Designing a Minibinder for Diamine N-Acetyltransferase

The target is diamine N-acetyltransferase from Bacilli.

Target sequence: MVYLETITKDNWLKAISLRVREDQVGFVASNAVSLAQLNFLENFHAKGIYLDEEMIGFALYGMDEEDNEYWIYRMMIDQKHQGKGYGVKAIQLIIDDIKTMKEEHHQTITLSYEPVNQHAKYVYEKLGFQDVEGLINEGEQVMRFTF

Starting binder sequence: METLRERLKRSYARNQENLEERIEERKKNGKPLSEKEIKEHKDGIDLFAKEFQYIIDNGGKVEKKVYLPQ

A model of the two together, with the target as the first chain:
Amino acid sequence: MVYLETITKDNWLKAISLRVREDQVGFVASNAVSLAQLNFLENFHAKGIYLDEEMIGFALYGMDEEDNEYWIYRMMIDQKHQGKGYGVKAIQLIIDDIKTMKEEHHQTITLSYEPVNQHAKYVYEKLGFQDVEGLINEGEQVMRFTF
Amino acid sequence: METLRERLKRSYARNQENLEERIEERKKNGKPLSEKEIKEHKDGIDLFAKEFQYIIDNGGKVEKKVYLPQ
Repeated sequence: MVYLETITKDNWLKAISLRVREDQVGFVASNAVSLAQLNFLENFHAKGIYLDEEMIGFALYGMDEEDNEYWIYRMMIDQKHQGKGYGVKAIQLIIDDIKTMKEEHHQTITLSYEPVNQHAKYVYEKLGFQDVEGLINEGEQVMRFTF
Repeated sequence: METLRERLKRSYARNQENLEERIEERKKNGKPLSEKEIKEHKDGIDLFAKEFQYIIDNGGKVEKKVYLPQ
């Protein structure tokens, strides 16, 4: 069973030990960066992605202070567990979690992807995200999910 | 009121202390951490402190965003 668990003093080093493939390192900040960044963010949540009792991934998401809507800032699955649909399950769990915490007027979840990463685009589209035409965030194409 | 640099120093010291406690707990329970696992944990503590310091020095800005594996 795949589920989200809060990062705590008991599991944060496991999160830092997780690795994407060598050819993916340029697409996502390390989990150490994400956990350190939390000290500068409000209304953000760091989660371990678990398969049964094993942490297999990490996510950072919350309400962006510039647009006051929810964003997924980071999500990764450890290289040993990739290609098995866990990323799709994790994004769905994040959407569901945001649905439980958001206020009624919050209407979207935003993320961005590197244009060369067409697999990410395909997966996000299957989950209901759509490109926001012409909107680029630091070189990445912005997508939105609408509730 | 604690500054971010004071928080970094306190967390680094506490994280090292917590690891030492876990090493001893695992020994007492007959499930000792391997030397490799201990090194990986120490490296993780050091990496976190390095990244925290770097973000402090750069005003809290981090540029890389989302990845979804294949």

Every structure and outcome here reflects how a computational model sees the interface, and none comes from a laboratory measurement.

Is the interaction with the target likely to be reinforced by making R22K, E51D, I55E and E63R together in the binder?

Prediction: No, it is likely to be severely undermined. In the starting design, Glu51 and Ile55 of the second helix rest on the target, the former on Ala32 and Val33, the latter on Ala36, Gln37 and Phe40. First-helix Arg22 only grazes target Asp10, and Glu63, in the binder's tail, lies near the like charge of target Glu138. The variant cannot be placed reliably. Putting a charge against target Phe40 may be costly, but no single replacement can be blamed, and the starting design stays.

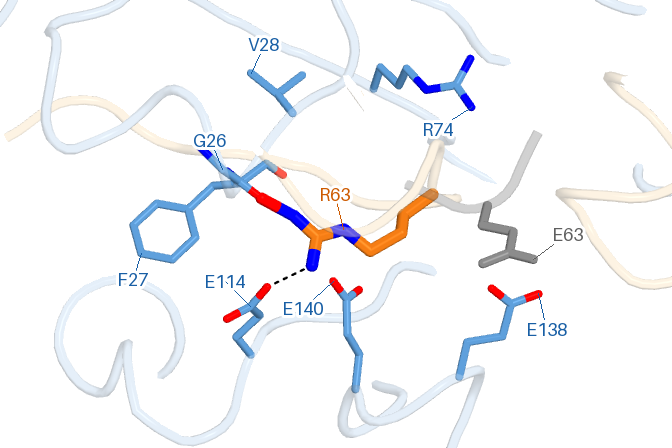
E63R near target Arg74, Glu138 and Glu140, with the old side chain gray, the new one orange and target residues blue. Each close-up shows one of several predicted models, with close polar atoms joined by dashes; the text counts only contacts that most of the models share.

Is it correct to say that the F52V variant is predicted to outperform the starting design in binding the target?

Prediction: Incorrect; it underperforms by a wide margin. Phe52, on the binder's second helix, covers target Ala36, Asn39 and Phe40. Valine no longer reaches Asn39, and the binder's first helix loses both Leu4's contact with target Phe40 and Arg7's hydrogen bond to target Asn39. The large ring seems to help seat both helices, and it stays.

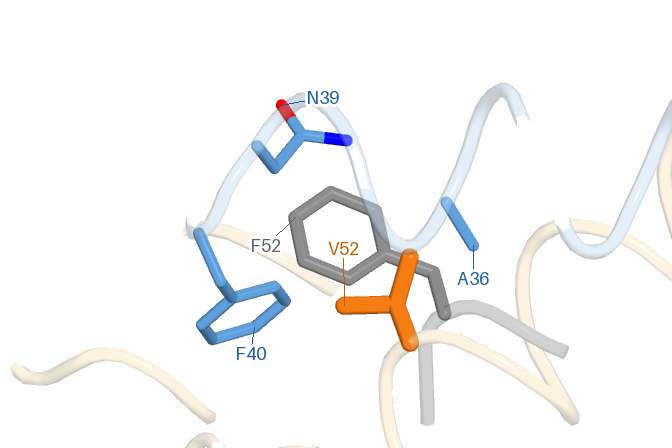
F52V beside target Ala36, Asn39 and Phe40.

Should we expect the target to be bound less tightly after F48H?

Prediction: No, about equally tightly. Phe48, a turn earlier on the same binder helix, lies against target Trp12, Leu35 and Ala36. Histidine keeps these partners and adds Ala32, suggesting that a smaller, more polar ring is tolerated. Elsewhere, hydrogen bonds to target Asn39 and Gln24 disappear while one to Glu140 forms. The replacement is not kept.

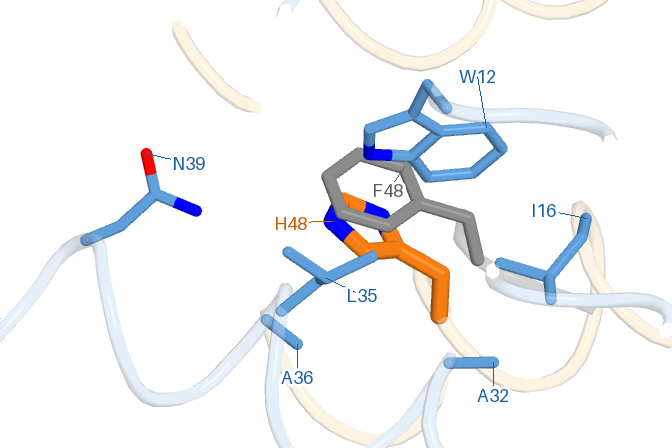
F48H among target Trp12, Ala32, Leu35 and Ala36.

Is G60I likely to reinforce the interaction?

Prediction: No, it likely undermines it. Gly60, in the loop after the binder's second helix, hardly meets target Phe40, whereas isoleucine lies against both Gln37 and Phe40. The added contact does not explain the loss. Glycine can adopt backbone angles that other residues resist, and this loop may need them. Glycine stays.

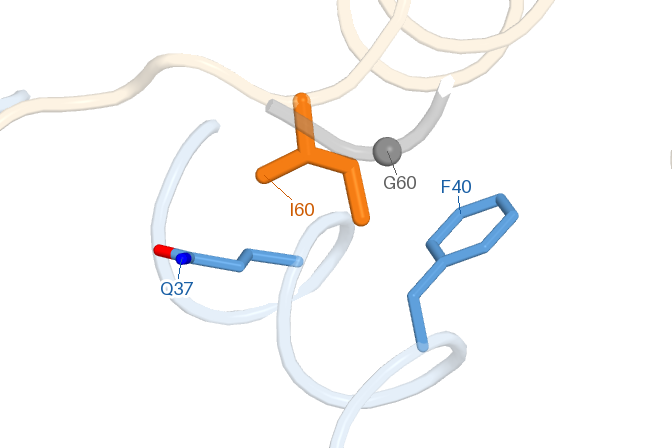
G60I next to target Gln37 and Phe40.

Would it be correct to expect the V62W variant to outperform the best design so far?

Prediction: Incorrect; it falls far short. Val62, near the start of the binder's tail, sits against target Gln37. With tryptophan, the model finds no dependable arrangement of the complex. The bulky ring may not fit where the compact valine does, so the step is discarded.

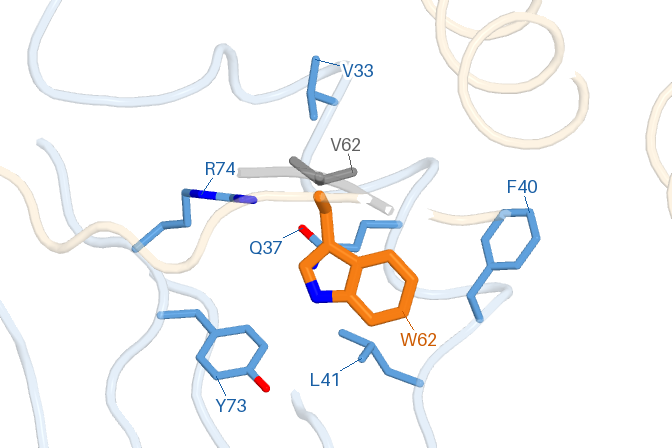
V62W with target Val33, Gln37, Phe40 and Tyr73.

Will the modelled hold on the target be looser after L47V?

Prediction: No, it is about as tight. Leucine and valine both touch target Ala32 from the binder's second helix, so a shorter nonpolar side chain appears sufficient. The tail loses contacts with target Gln24 and Met75 at little apparent cost. Leucine is retained.

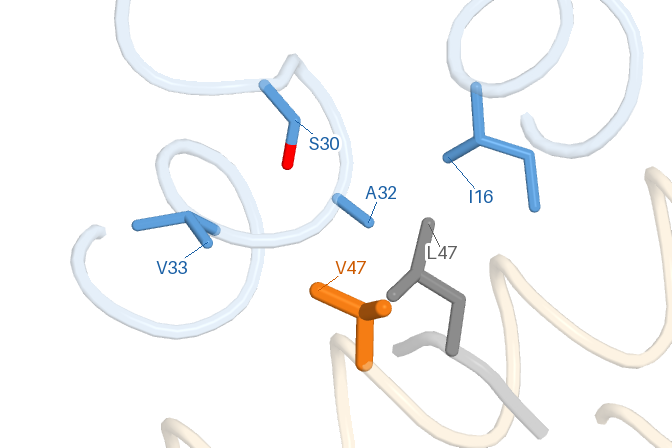
L47V near target Ala32 and Val33.

Is the interaction likely to be reinforced by F48N?

Prediction: No, it is likely left much as it is. Asparagine at binder position 48 keeps the contacts with target Trp12 and Ala36, gives up Leu35, and both touches Ala32 and hydrogen bonds to its backbone. That bond may offset the lost ring. The tail also lets go of target Gln24 and Ile77, and we continue from the starting design.

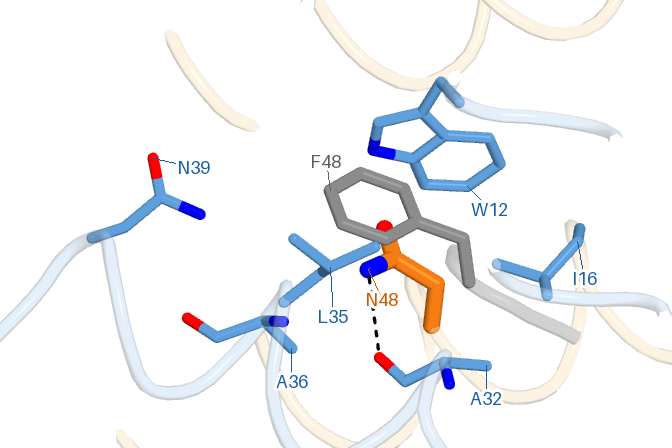
F48N among target Trp12, Ala32, Leu35 and Ala36.

Is it correct to say that the V66R variant outperforms the best design so far in predicted binding?

Prediction: Correct; it comes out ahead. Val66, in the binder's tail, leans on target Tyr73 and shares a backbone hydrogen bond with it. Arginine only brushes that residue and others, including target Phe27, Arg74 and Glu140, while binder Pro69 loses target Ile77 and Gln82. Attraction to the acidic Glu140 is conceivable, but these contacts do not account for the gain. V66R is carried forward.

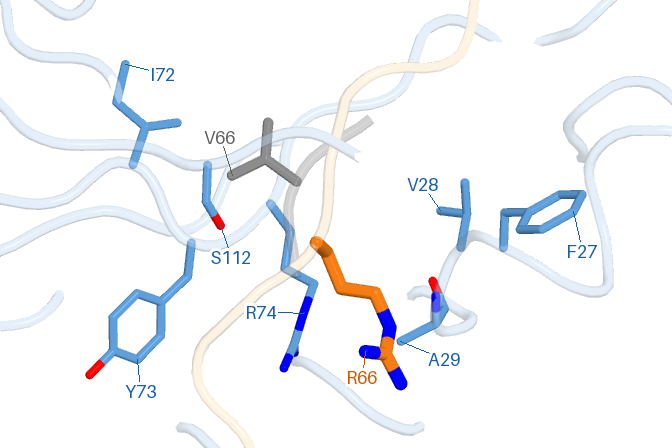
V66R with target Phe27, Val28, Tyr73 and Arg74.

Do we expect the target to be bound less tightly after G60V?

Prediction: Yes, much less tightly. Binder Gly60 skims target Phe40, and valine finds no lasting partner. Binder Phe48 and Ile56 lose target Trp12 and Phe40, respectively, although binder Asn18 gains a hydrogen bond to Trp12. Valine and isoleucine both branch close to the backbone and may distort this loop in similar ways. Glycine again stays.

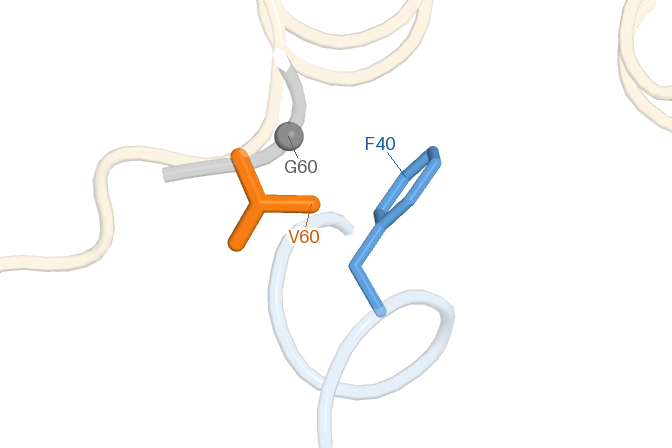
G60V beside target Phe40.

Are L19F, L47I, E51R and E63Q together likely to reinforce the interaction?

Prediction: No, they likely undermine it badly. Beforehand, Leu19 on the binder's first helix has no consistent target contact, while Leu47 and Glu51 meet target Ala32 and Val33, respectively. Binder Glu63 makes a backbone hydrogen bond to target Arg74 and lies near Glu138. The variant has no trustworthy placement, so we cannot separate the charge reversal at position 51 from the other replacements. None is kept.

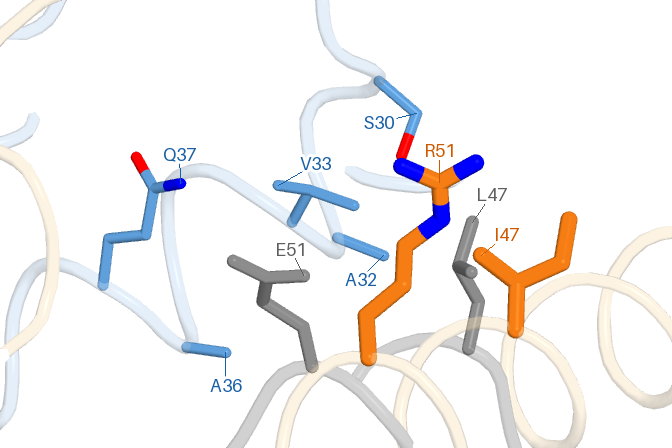
E51R and L47I near target Ala32 and Val33, with the variant laid onto the earlier design's pose.

Is it correct to expect the Y67R variant to outperform the best design so far?

Prediction: Incorrect; performance is on par. In the binder's tail, Tyr67 now rests against target Phe27 and Asn117. Arginine merely grazes target Val28 and Ala29, and the binder shifts position. The ring's contacts apparently contribute little here, and the replacement is set aside.

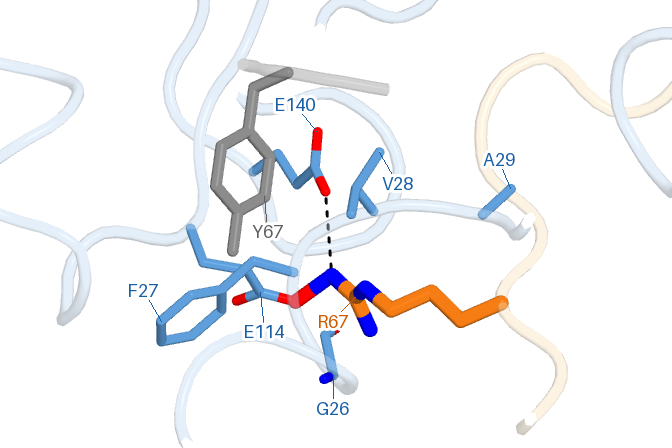
Y67R near target Phe27, Val28 and Ala29, with the old binder laid onto the new pose.

Will the target be bound less tightly in the model after F48Y?

Prediction: No, more tightly. Tyrosine at binder position 48 preserves phenylalanine's contacts with target Trp12, Leu35 and Ala36, and adds a hydrogen bond to Asn39. Unlike histidine or asparagine, it retains the full six-membered ring and places a hydroxyl at its tip, which plausibly explains the gain. F48Y is carried forward alongside V66R.

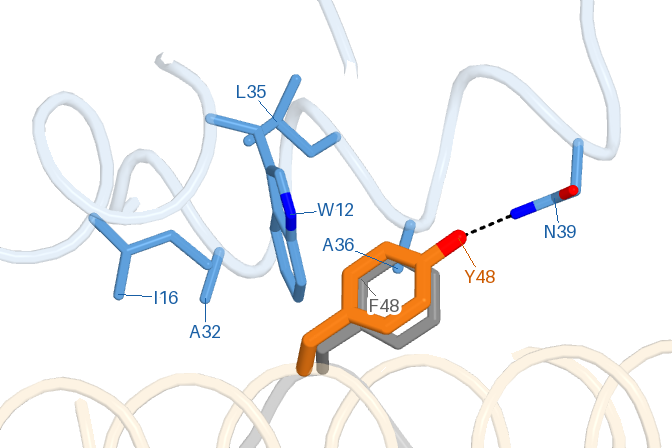
F48Y among target Trp12, Leu35, Ala36 and Asn39.

Is the interaction likely to be reinforced by combining L4M, G44Y, Y67N and P69L?

Prediction: Yes, it is likely reinforced. On the binder's first helix, Met4 touches target Phe40 as leucine does. On the second, Tyr44 reaches target Ile16 and Ser17 where glycine offers almost no contact, though neighboring Ile45 loses target Leu13.

In the binder's tail, Tyr67 and Pro69 are scarcely engaged before this step. Now Asn67 hydrogen bonds to the backbone of target Ile72 and Ser112 and touches Tyr124. Binder Leu69 enters the largely nonpolar pocket of target Met75, Gly87, Ile91, Val123 and Tyr124, which binder Leu68 occupies in the starting design. The tail also gains backbone hydrogen bonds to target Ala29 and Glu140. Better anchoring of the tail is a reasonable explanation, but no replacement is tested alone. All four are carried forward.

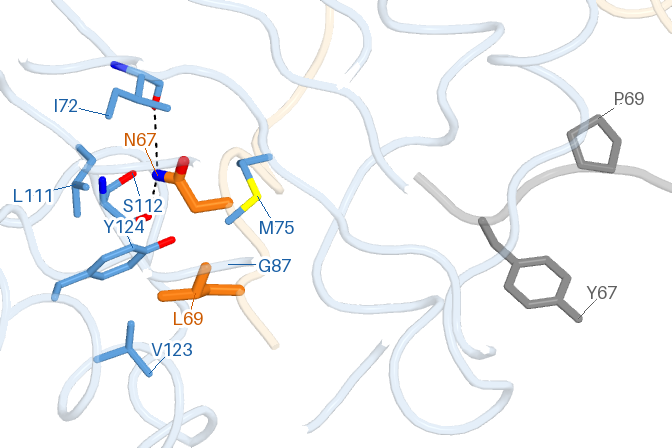
Y67N and P69L with target Ile72, Met75, Ser112 and Tyr124, with the old binder laid onto the new pose.

Is it correct to say that the R66H variant is expected to outperform the best design so far?

Prediction: Incorrect; the two are about level. Binder Arg66 now lies along target Trp71 and Tyr73 and makes a backbone hydrogen bond to Glu140. Histidine keeps the bond but loses that packing, and binder Asn67 parts from target Tyr124. In this arrangement of the tail, the long, charged side chain seems dispensable, though it is retained.

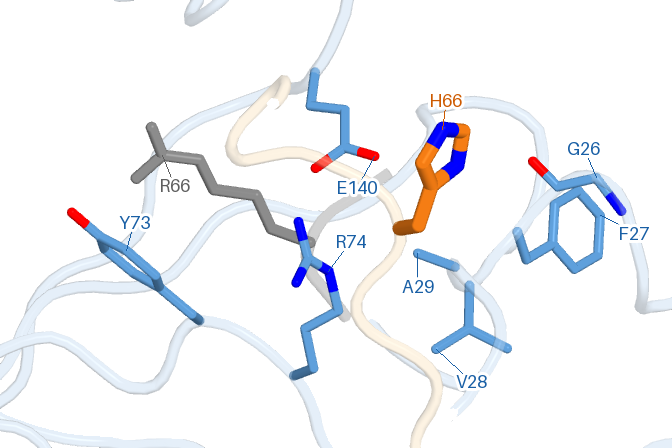
R66H near target Tyr73, Arg74 and Glu140.

Should we expect looser binding after F52Y, I55M, N67M and L68Y?

Prediction: Yes, far looser. On the binder's second helix, Tyr52 keeps target Asn39 and Phe40, while Met55 keeps Gln37 and Phe40 but loses Ala36. The tail changes more, and the binder shifts. Binder Met67 lacks asparagine's hydrogen bonds and moves to target Val28 and Arg74. Binder Leu68 nestles among target Val20, Gln24, Phe27 and Val28 and pairs with the backbone of Met75; tyrosine keeps only Phe27 and turns toward target Tyr113, Glu114 and Asn117. Despite new hydrogen bonds there, the displaced tail may be the problem, although the replacements cannot be judged separately. All are dropped.

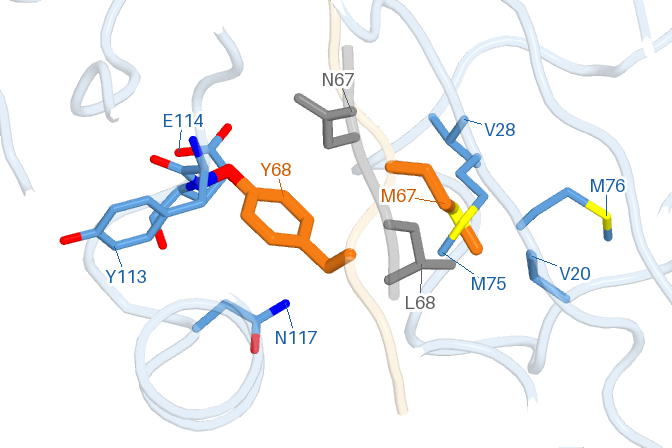
L68Y and N67M with target Val20, Val28, Met75, Tyr113 and Glu114.

Is R66P likely to reinforce the interaction?

Prediction: No, it likely leaves it about the same. Proline in the binder's tail keeps target Tyr73 but loses arginine's contact with Trp71 and the bond to Glu140. Binder Lys64 stops resting on target Glu138, and binder Lys65 loses backbone bonds to target Ala29 and Arg74. The contacts do not explain why this costs so little. Arginine stays.

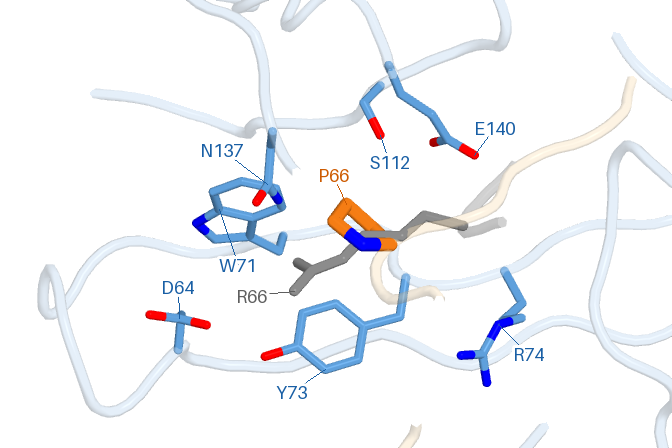
R66P beside target Trp71, Tyr73 and Glu140.

The best design overall carries L4M, G44Y, F48Y, V66R, Y67N and P69L. It is predicted to bind far better than the starting design, and its interface is modelled with confidence.

Final binder sequence: METMRERLKRSYARNQENLEERIEERKKNGKPLSEKEIKEHKDYIDLYAKEFQYIIDNGGKVEKKRNLLQ

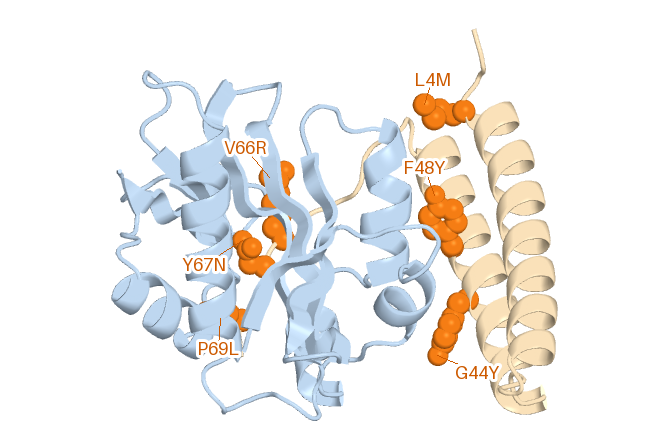
The whole final complex, with the target pale blue, the binder pale orange and side chains that differ from the start as orange spheres.

What, then, does this target want from a binder? The predictions favor a mostly nonpolar helical face over the target surface running from Trp12 to Phe40. Binder position 52 does much better with phenylalanine than valine, and position 48 tolerates smaller polar residues but does best with tyrosine, which both packs and hydrogen bonds to target Asn39. Leucine or valine serves at binder position 47. Binder Tyr44 and Ile55 extend this face, though neither position is tested alone.

The predictions also favor an anchored binder tail, with a small hydrogen-bonding residue, Asn67, followed by Leu68 and Leu69 in largely nonpolar sites; that evidence comes from grouped replacements. At binder position 66, arginine improves on valine, yet histidine and proline match it once the tail is rearranged. The predictions argue against isoleucine or valine in place of binder Gly60, tryptophan at position 62, and the tested combinations that put a negative charge at 55, reverse the charge at 51, or place larger residues at both 67 and 68.